Scientist: The target is a bacterial nucleotidyltransferase domain-containing protein: MNFGLTESDLRYIVNTIKSYGEIDKAVIFGSRAKGTFRRGSDIDIAIYGDKVTFDTVTSLHAKLEEEGPLPYFVDIIDFTHLDHEALKDHIHRVGKVIYEQHA

The starting antibody Fv is: VH: EVKLEESGGGLVQAGGSMKLSCVASGFKFSTYAMNWVRQSPEKGLEWVAEIQSKRRNYATHYAESVKGRFSISRDDSRSTVYLQMNNLRAEDTGIYYCTRTERTYFNLMVYWGQGTSVTVSS VL: DIVLTQSPASLAVSPGQRATISCRPSESLEFEGIIGLNWFQQKPGQPPKLLIYAYTNRFSGVPARFTGSGSGTDFSLNIHPMEEDDIAMYFCQQGLRLPLTFGGGTKLEIK

A model of the two together, with the target as the first chain:
């Protein structure tokens, strides 16, 4: 399961996520469309955990997109604290689990 | 603590020029897109311009009302974003805020400066 | 450009009662399951402060009496129970695409 990523890219993503004790699970889902005026993403990741915060999201984004070796644009969302039924349903339909802390 | 401090506002005659600065601290400035947003009693809040991060090649975007007259730029070594405003008009009068773009849920502006006041006299 | 029509322009509410502010975008703000409608509070002499993002999610530290709701092109900010600290201007804002646009604002006062 590589989502169009190399094994080393996926390993980097998973290892980076593992460094956050507050993240219990991570799911890759589709990419967001690029608008005529702004960013799109190559990789969309939903993260799960009761203790996930906005700072968790922004820190992880920076490590994956700006500080690490990945050539991809990344978007991170906090699934556990998301109050958005349509997006939750979308992630359930198309998402693929890449990390789960407690098997 | 994220801090954004705007400066450079004041009184200017229509047709004149002015350059605003926003000094950032408390975060790795080079990895974030930055915006200018202005506010006036008549038009309310109005997004003005965006400059993206170094990784996104410092791409810029402008509101139609300022395109060709305003230029956004940044100096990552000084953690500073600028707004060069030329050919100023009365409708450019307002409080100018700089904001940091959060890259989640499309575009969020969580952190704002206190603003700098620009008055364009006719 | 996405126009956000906000109503009412001014609202006076007694303490303990419910305030409801409407925002109607000129087109859908949904893309790939995310709705890019946000709400801001602004008190005199201060910059706007984020209250609600992705139409229903309260930002950190925002009291539970603030709730966002809506669907399609019809969104609401609800404040219940109303408190004196809630006297402010309120704006909706779309983050879906450039130009980022704001509603015209609602002045909320104590009755």
């Amino acid at each position: 399961m590589n989502f169009g990523l190399t094994e080393s890219d996926l390993r980097y993503i998973v290892n980076t996520i593992k460094s956050y004790g507050e993240i219990d699970k991570a799911v890759i889902f589709g990419s967001r469309a690029k608008g005529t005026f702004r960013r799109g993403s190559d990789i969309d990741i939903a993260i799960y955990g009761d203790k996930v915060t906005f700072d968790t999201v922004t820190s992880l984004h920076a490590k994956l997109e700006e500080e690490g070796p990945l050539p991809y644009f990344v978007d991170i969302i906090d699934f556990t604290h998301l109050d958005h039924e349509a997006l939750k349903d979308h992630i359930h339909r198309v998402g693929k689990v890449i990390y789960e802390q407690h098997a | 603590e994220v801090k954004l401090e705007e400066s450079g506002g004041g009184l200017v005659q229509a047709g004149g020029s002015m350059k605003l600065s926003c000094v950032a601290s408390g975060f790795k400035f080079s990895t974030y897109a930055m915006n200018w947003v202005r506010q006036s009693p008549e038009k309310g809040l109005e997004w003005v311009a965006e400059i993206q991060s170094k990784r996104r090649n410092y791409a810029t975007h402008y509101a139609e009302s300022v395109k060709g007259r305003f230029s956004i730029s940044r100096d990552d070594s000084r953690s500073t974003v600028y707004l060069q405003m030329n050919n100023l008009r009365a409708e450019d009068t307002g409080i100018y805020y700089c904001t940091r773009t959060e890259r989640t849920y499309f575009n969020l502006m969580v952190y704002w400066g206190q603003g700098t006041s620009v008055t364009v006299s006719s | 450009d996405i126009v956000l029509t906000q109503s009412p322009a001014s609202l006076a509410v007694s303490p303990g009662q419910r305030a409801t502010i409407s925002c109607r975008p000129s087109e859908s703000l949904e893309f790939e399951g995310i709705i890019g409608l946000n709400w801001f509070q602004q008190k005199p002499g201060q910059p706007p402060k984020l209250l609600i993002y992705a139409y229903t999610n309260r930002f950190s530290g925002v009291p539970a009496r603030f709730t966002g709701s809506g669907s399609g092109t019809d969104f609401s900010l609800n404040i219940h129970p109303m408190e004196e600290d809630d006297i402010a201007m309120y704006f909706c804002q779309q983050g879906l695409r450039l130009p980022l646009t704001f509603g015209g604002g609602t002045k909320l006062e104590i009755k």

How does it sit?

Colleague: Structures and binding outcomes here are all computed, not measured. Numbering runs sequentially along each chain; H: and L: mark the heavy and light chains, and unprefixed residues are the target's. CDR-H3 and L:F59 gather around F54, H:R56 and H:R103 form salt bridges to the acidic E65–E66 patch, and light-chain loops reach R32, F37, D83 and H84. This is our initial reference.

Scientist: With T to Y at position H:31 and E to V at H:102, does it bind more tightly?

Colleague: Yes, more tightly, by prediction. In CDR-H1, threonine touches only E66, while tyrosine spans A62, E66 and E67. In CDR-H3, valine removes a charge beside hydrophobic F54 and adds T58. Either could help, and the pose shifts too. Both enter the reference.

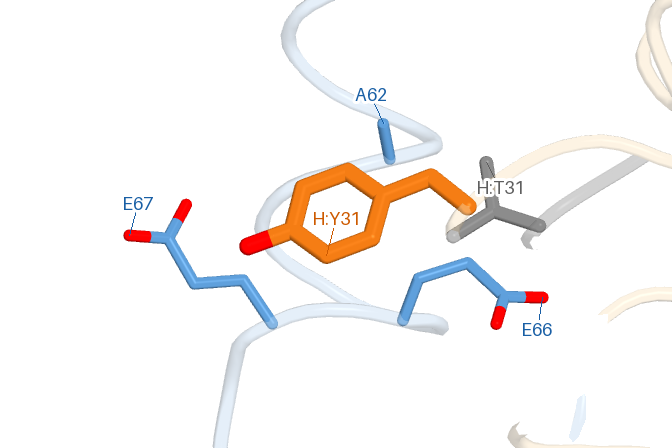
T to Y at H:31, with the old side chain gray, the new one orange, and target A62, E66 and E67 blue. The close-ups each come from a single predicted structure, whose polar contacts are dashed; only those that persist from model to model count as bonds in the text.

Scientist: Beneficial, detrimental or neutral: R to E at H:56, Y to W at L:53 and T to L at L:56?

Colleague: Strongly detrimental, as modelled. The original residues salt-bridge E65, rest against F54 and hydrogen-bond the D83 backbone, respectively. Glutamate might repel E65, but no reliable pose emerges to show it. The reference stays.

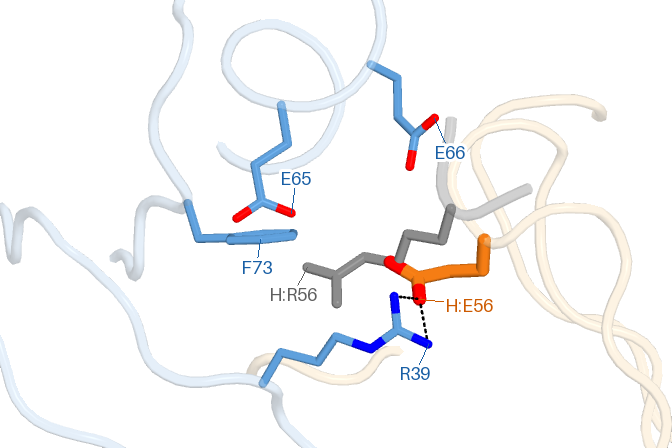
R to E at H:56, with target R39, E65, E66 and F73.

Scientist: Good or bad for binding: T to A at H:104 and E to W at L:32?

Colleague: Good, the prediction says. The CDR-L1 glutamate sits near acidic D44 and D75. Tryptophan removes that likely repulsion, hydrogen-bonds D44 and lies against a surface including F29, L87 and H90. Alanine retains V57 and H61 and adds T58. Both carry forward, their contributions unseparated.

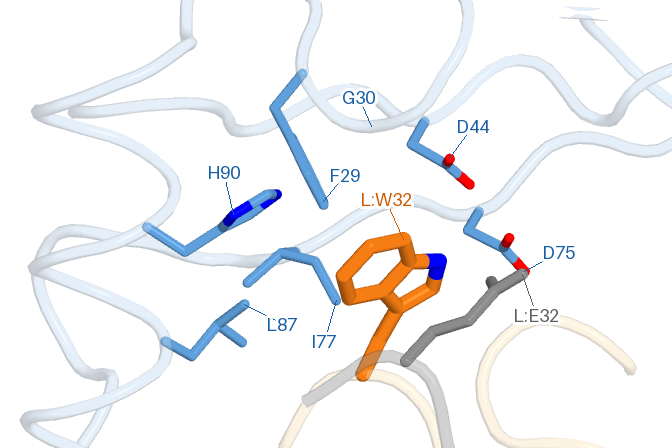
E to W at L:32, with target F29, D44, D75, L87 and H90.

Scientist: How does R to L at H:55 with V to P at H:102 fare?

Colleague: Far worse in the prediction, so neither is kept. Leucine cannot make the CDR-H2 arginine's hydrogen bonds to the backbone of E65, G68 and L70, and proline may distort CDR-H3 beside T58. Both explanations are guesses, since the modelled complex is uncertain.

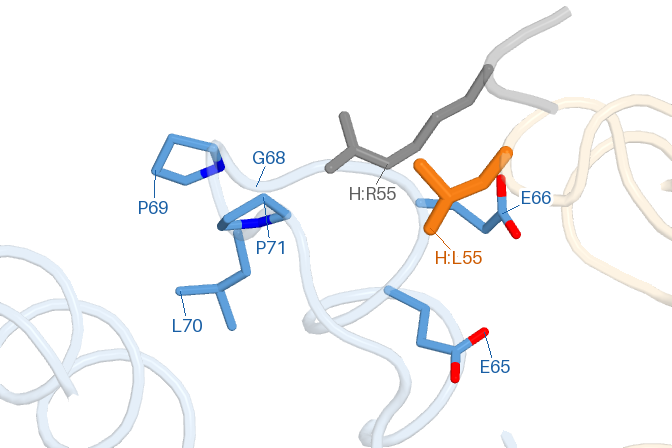
R to L at H:55, with target E65, G68 and L70.

Scientist: Does R to P at H:103 with G to F at L:33 tighten binding?

Colleague: No, predicted binding weakens. Phenylalanine reaches L87 and H90, where glycine offers little. Proline meets H61 but gives up the salt bridges to E65 and E66, and the pose moves. Those losses may outweigh the added packing. The reference holds.

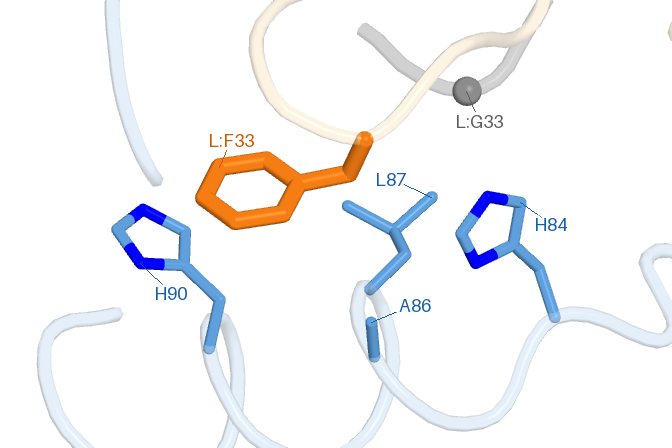
G to F at L:33, with target H84, L87 and H90.

Scientist: Which label fits R to K at H:55, F to P at L:31 and F to M at L:59?

Colleague: Beneficial, as computed. Lysine preserves the backbone hydrogen bonds, though it stops packing against E66. Position L:31 goes from grazing D42 and D75 to grazing L87, and methionine stays on F54. Elsewhere, L:W32 gains I91 and H:V110 gains F54. No single cause stands out; all three join the reference.

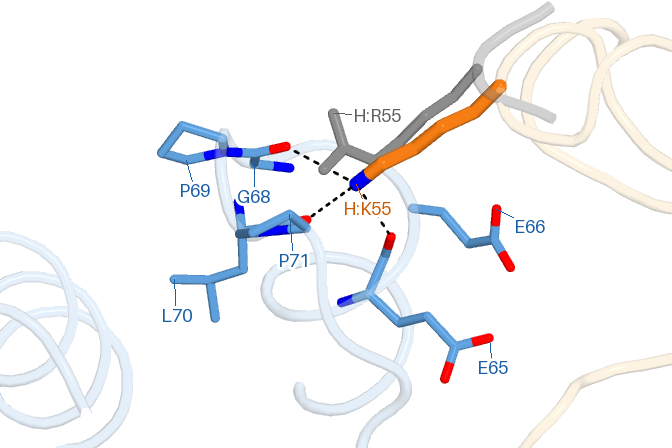
R to K at H:55, with target E65, E66, G68 and L70.

Scientist: Is S to A at H:53 with Y to R at L:53 good or bad?

Colleague: Very bad for predicted binding. Alanine lacks the hydroxyl that bonds to E66. At framework position L:53, arginine still touches F54, but its charge may suit that hydrophobic patch poorly. The pose changes, and light-chain hydrogen bonds to D83 and H84 disappear. Both are dropped.

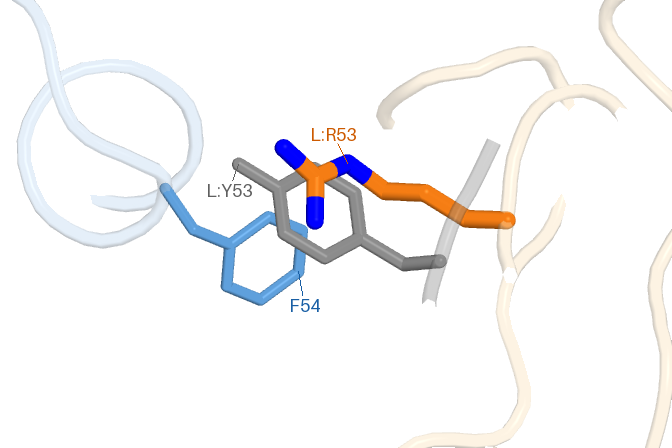
Y to R at L:53, with target F54.

Scientist: How does R to N at H:103 with T to E at L:56 compare with the reference?

Colleague: It is predicted to fare worse. Asparagine still touches H61 but loses a backbone hydrogen bond there and removes a positive charge near the acidic patch. The CDR-L2 glutamate bonds to the backbone of D83 while approaching its negative side chain. Both plausibly worsen the charge match, and neither stays.

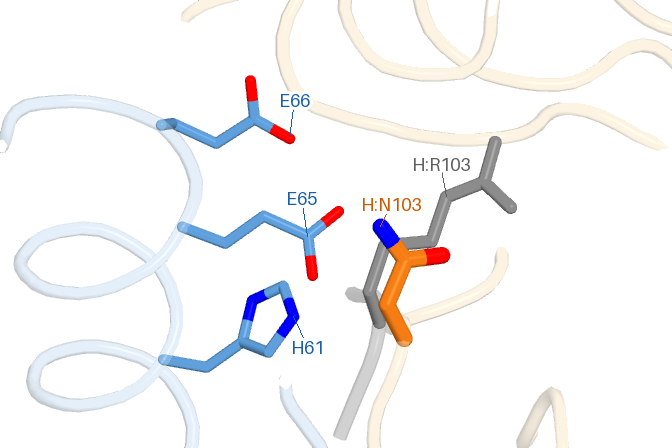
R to N at H:103, with target H61, E65 and E66.

Scientist: Does Y to G at H:32 alone give tighter binding?

Colleague: No, looser binding is expected. Glycine's backbone bonds to E66, but the ring resting on A62 is gone. Lost packing or a floppier CDR-H1 could explain it. Tyrosine remains.

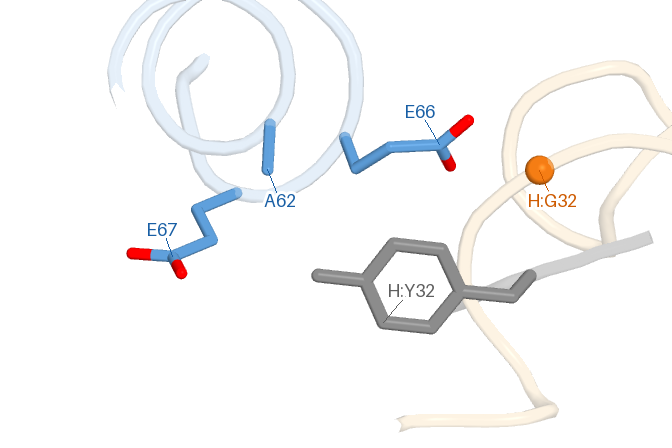
Y to G at H:32, with target A62, E66 and E67.

Scientist: How would you label Y to M at H:31 with V to I at H:102?

Colleague: Detrimental, by prediction. Tyrosine lies against E67, whereas methionine only brushes A62 and E66, and neighboring H:Y32 loses A62. Isoleucine touches T58 just as valine does. That suggests poorer CDR-H1 packing without clearing isoleucine. The reference is unchanged.

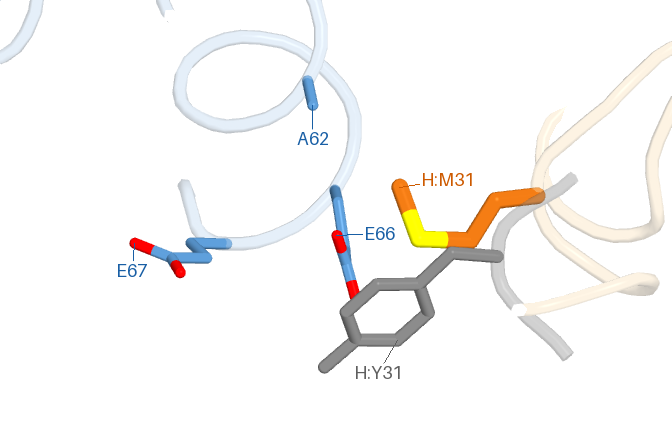
Y to M at H:31, with target A62, E66 and E67.

Scientist: Good or bad: I to L at L:35?

Colleague: Good for computed binding, so leucine is adopted. The contacts don't readily explain why: isoleucine sits against I77, while leucine merely skims I77 and L82. Elsewhere, H:Y105 gains F54 and H:R103 loses its packing against H61.

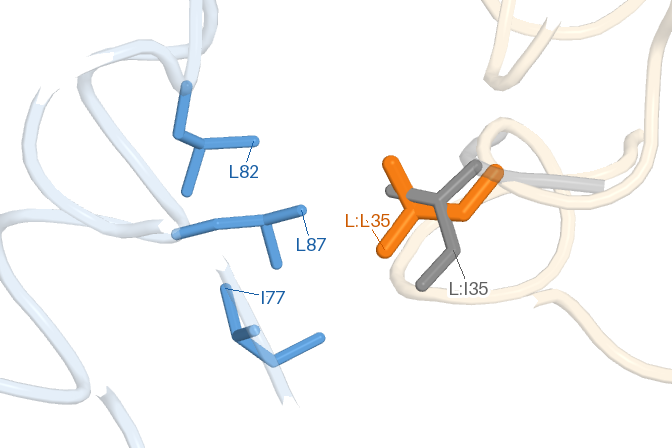
I to L at L:35, with target I77, L82 and L87.

Scientist: How does a step with S to T at H:53 and E to S at L:30 fare?

Colleague: Worse, as modelled. Threonine, like serine, hardly reaches E66 here. In CDR-L1, the shorter serine loses glutamate's hydrogen bond to H84, a plausible cost, though CDR-H3 contacts also rearrange. Neither carries forward.

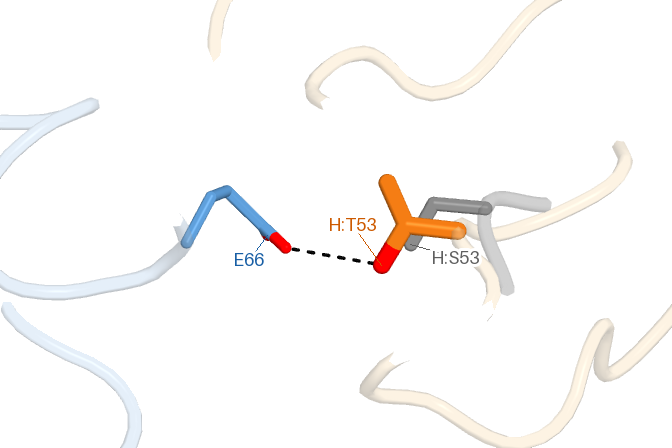
S to T at H:53, with target E66.

Scientist: Is binding tighter with E to F at L:30 and L to Q at L:35?

Colleague: No, it is predicted to be weaker. Phenylalanine trades the H84 hydrogen bond for packing against H84 and A86. Glutamine stays marginal but puts a polar group near I77 and L82, and L:W32 loses I77 and I91. Either substitution could be responsible, and the reference stands.

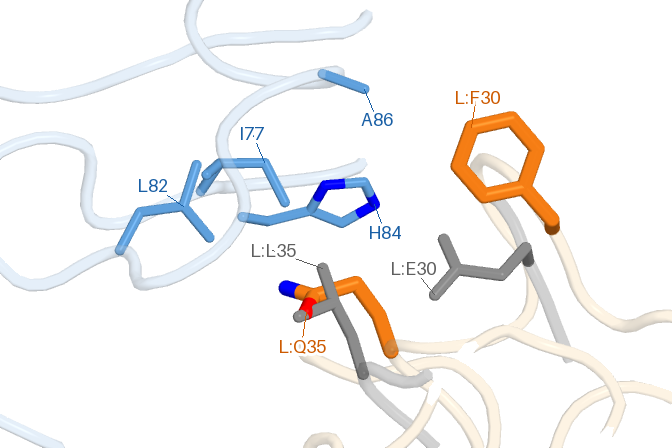
E to F at L:30 and L to Q at L:35, with target I77, L82, H84 and A86.

Scientist: Beneficial, detrimental or neutral: L to I at H:108 and N to S at L:57?

Colleague: Neutral, in the prediction. Isoleucine covers F54 as leucine does, and serine, like asparagine, scarcely meets H81. Similar chemistry seems tolerated, but neither is adopted.

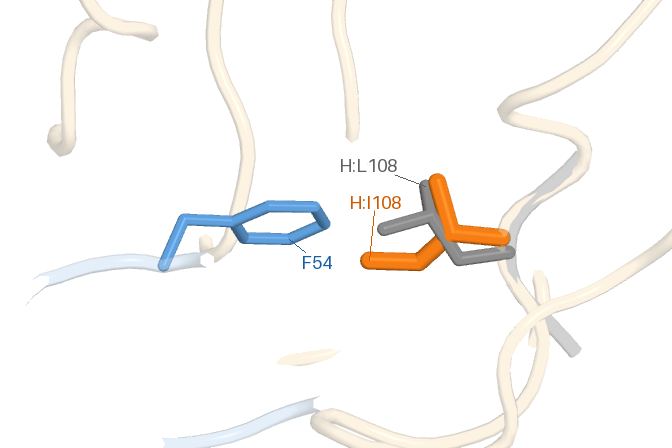
L to I at H:108, with target F54.

Scientist: Is A to V at H:104 with T to L at L:56 good or bad?

Colleague: Neither, as computed, so the reference stays. Valine adds V57 to the T58 and H61 contacts, and leucine touches D83 more fully, but H:Y32 and H:Y105 lose packing, perhaps cancelling the gains.

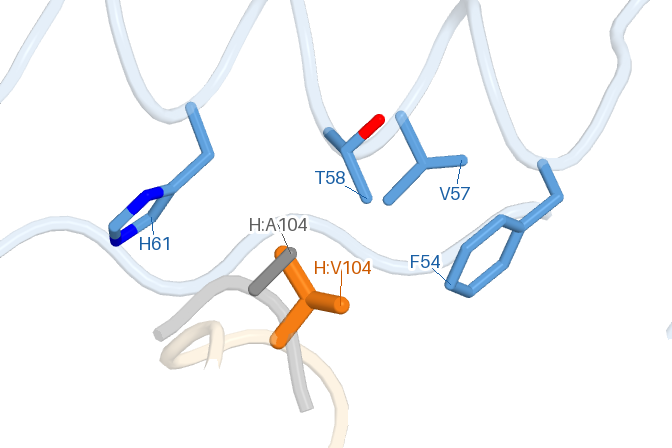
A to V at H:104, with target F54, V57, T58 and H61.

Scientist: How does Y to W at H:31 with Y to T at L:53 fare?

Colleague: Far worse, by prediction. Tryptophan keeps E67 and adds E66, but the small threonine nearly loses F54, and H:Y105 leaves it too. Uncovering F54 is a plausible cause, though tryptophan's bulk may contribute. Both are discarded.

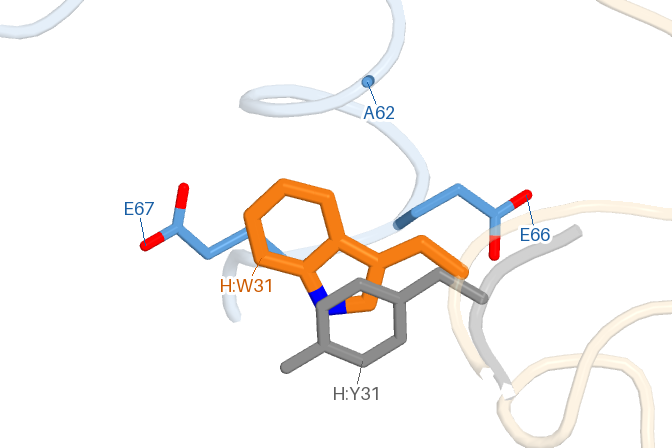
Y to W at H:31, with target A62, E66 and E67.

Scientist: Which design is best overall?

Colleague: The reference that gained leucine at L:35: VH: EVKLEESGGGLVQAGGSMKLSCVASGFKFSYYAMNWVRQSPEKGLEWVAEIQSKKRNYATHYAESVKGRFSISRDDSRSTVYLQMNNLRAEDTGIYYCTRTVRAYFNLMVYWGQGTSVTVSS VL: DIVLTQSPASLAVSPGQRATISCRPSESLEPWGILGLNWFQQKPGQPPKLLIYAYTNRMSGVPARFTGSGSGTDFSLNIHPMEEDDIAMYFCQQGLRLPLTFGGGTKLEIK

It differs from the start by H:Y31, H:K55, H:V102, H:A104, L:P31, L:W32, L:L35 and L:M59. Its predicted binding is far better, with a confidently modelled interface.

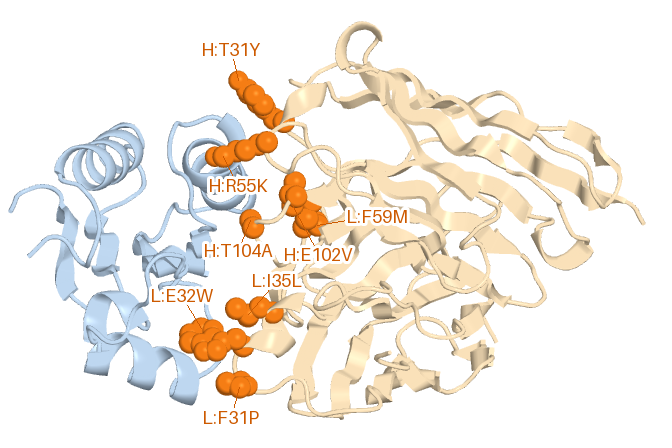
The final complex, with the target pale blue, the binder pale orange and the changed side chains as orange spheres.

Scientist: What does this target want from a binder?

Colleague: The predictions favor hydrophobic cover for F54, from H:Y105, H:L108, H:V110, L:Y53 and L:M59, and tryptophan at L:32 against F29, I77, L87, H90 and I91. Along the helix, they favor compact nonpolar residues at H:102 and H:104 and tyrosines at H:31 and H:32. The polar anchors are H:K55 donating hydrogen bonds to the target backbone, H:R56 pairing with E65 and L:E30 bonding to H84.

They disfavor acids beside acidic target residues, losing positive charge at H:55, H:56 or H:103, proline at H:102 or H:103, and replacing L:E30. Every step replacing L:Y53 fares far worse. Most of this is inferred from combined substitutions; only the preferences for tyrosine over glycine at H:32 and leucine over isoleucine at L:35 are isolated.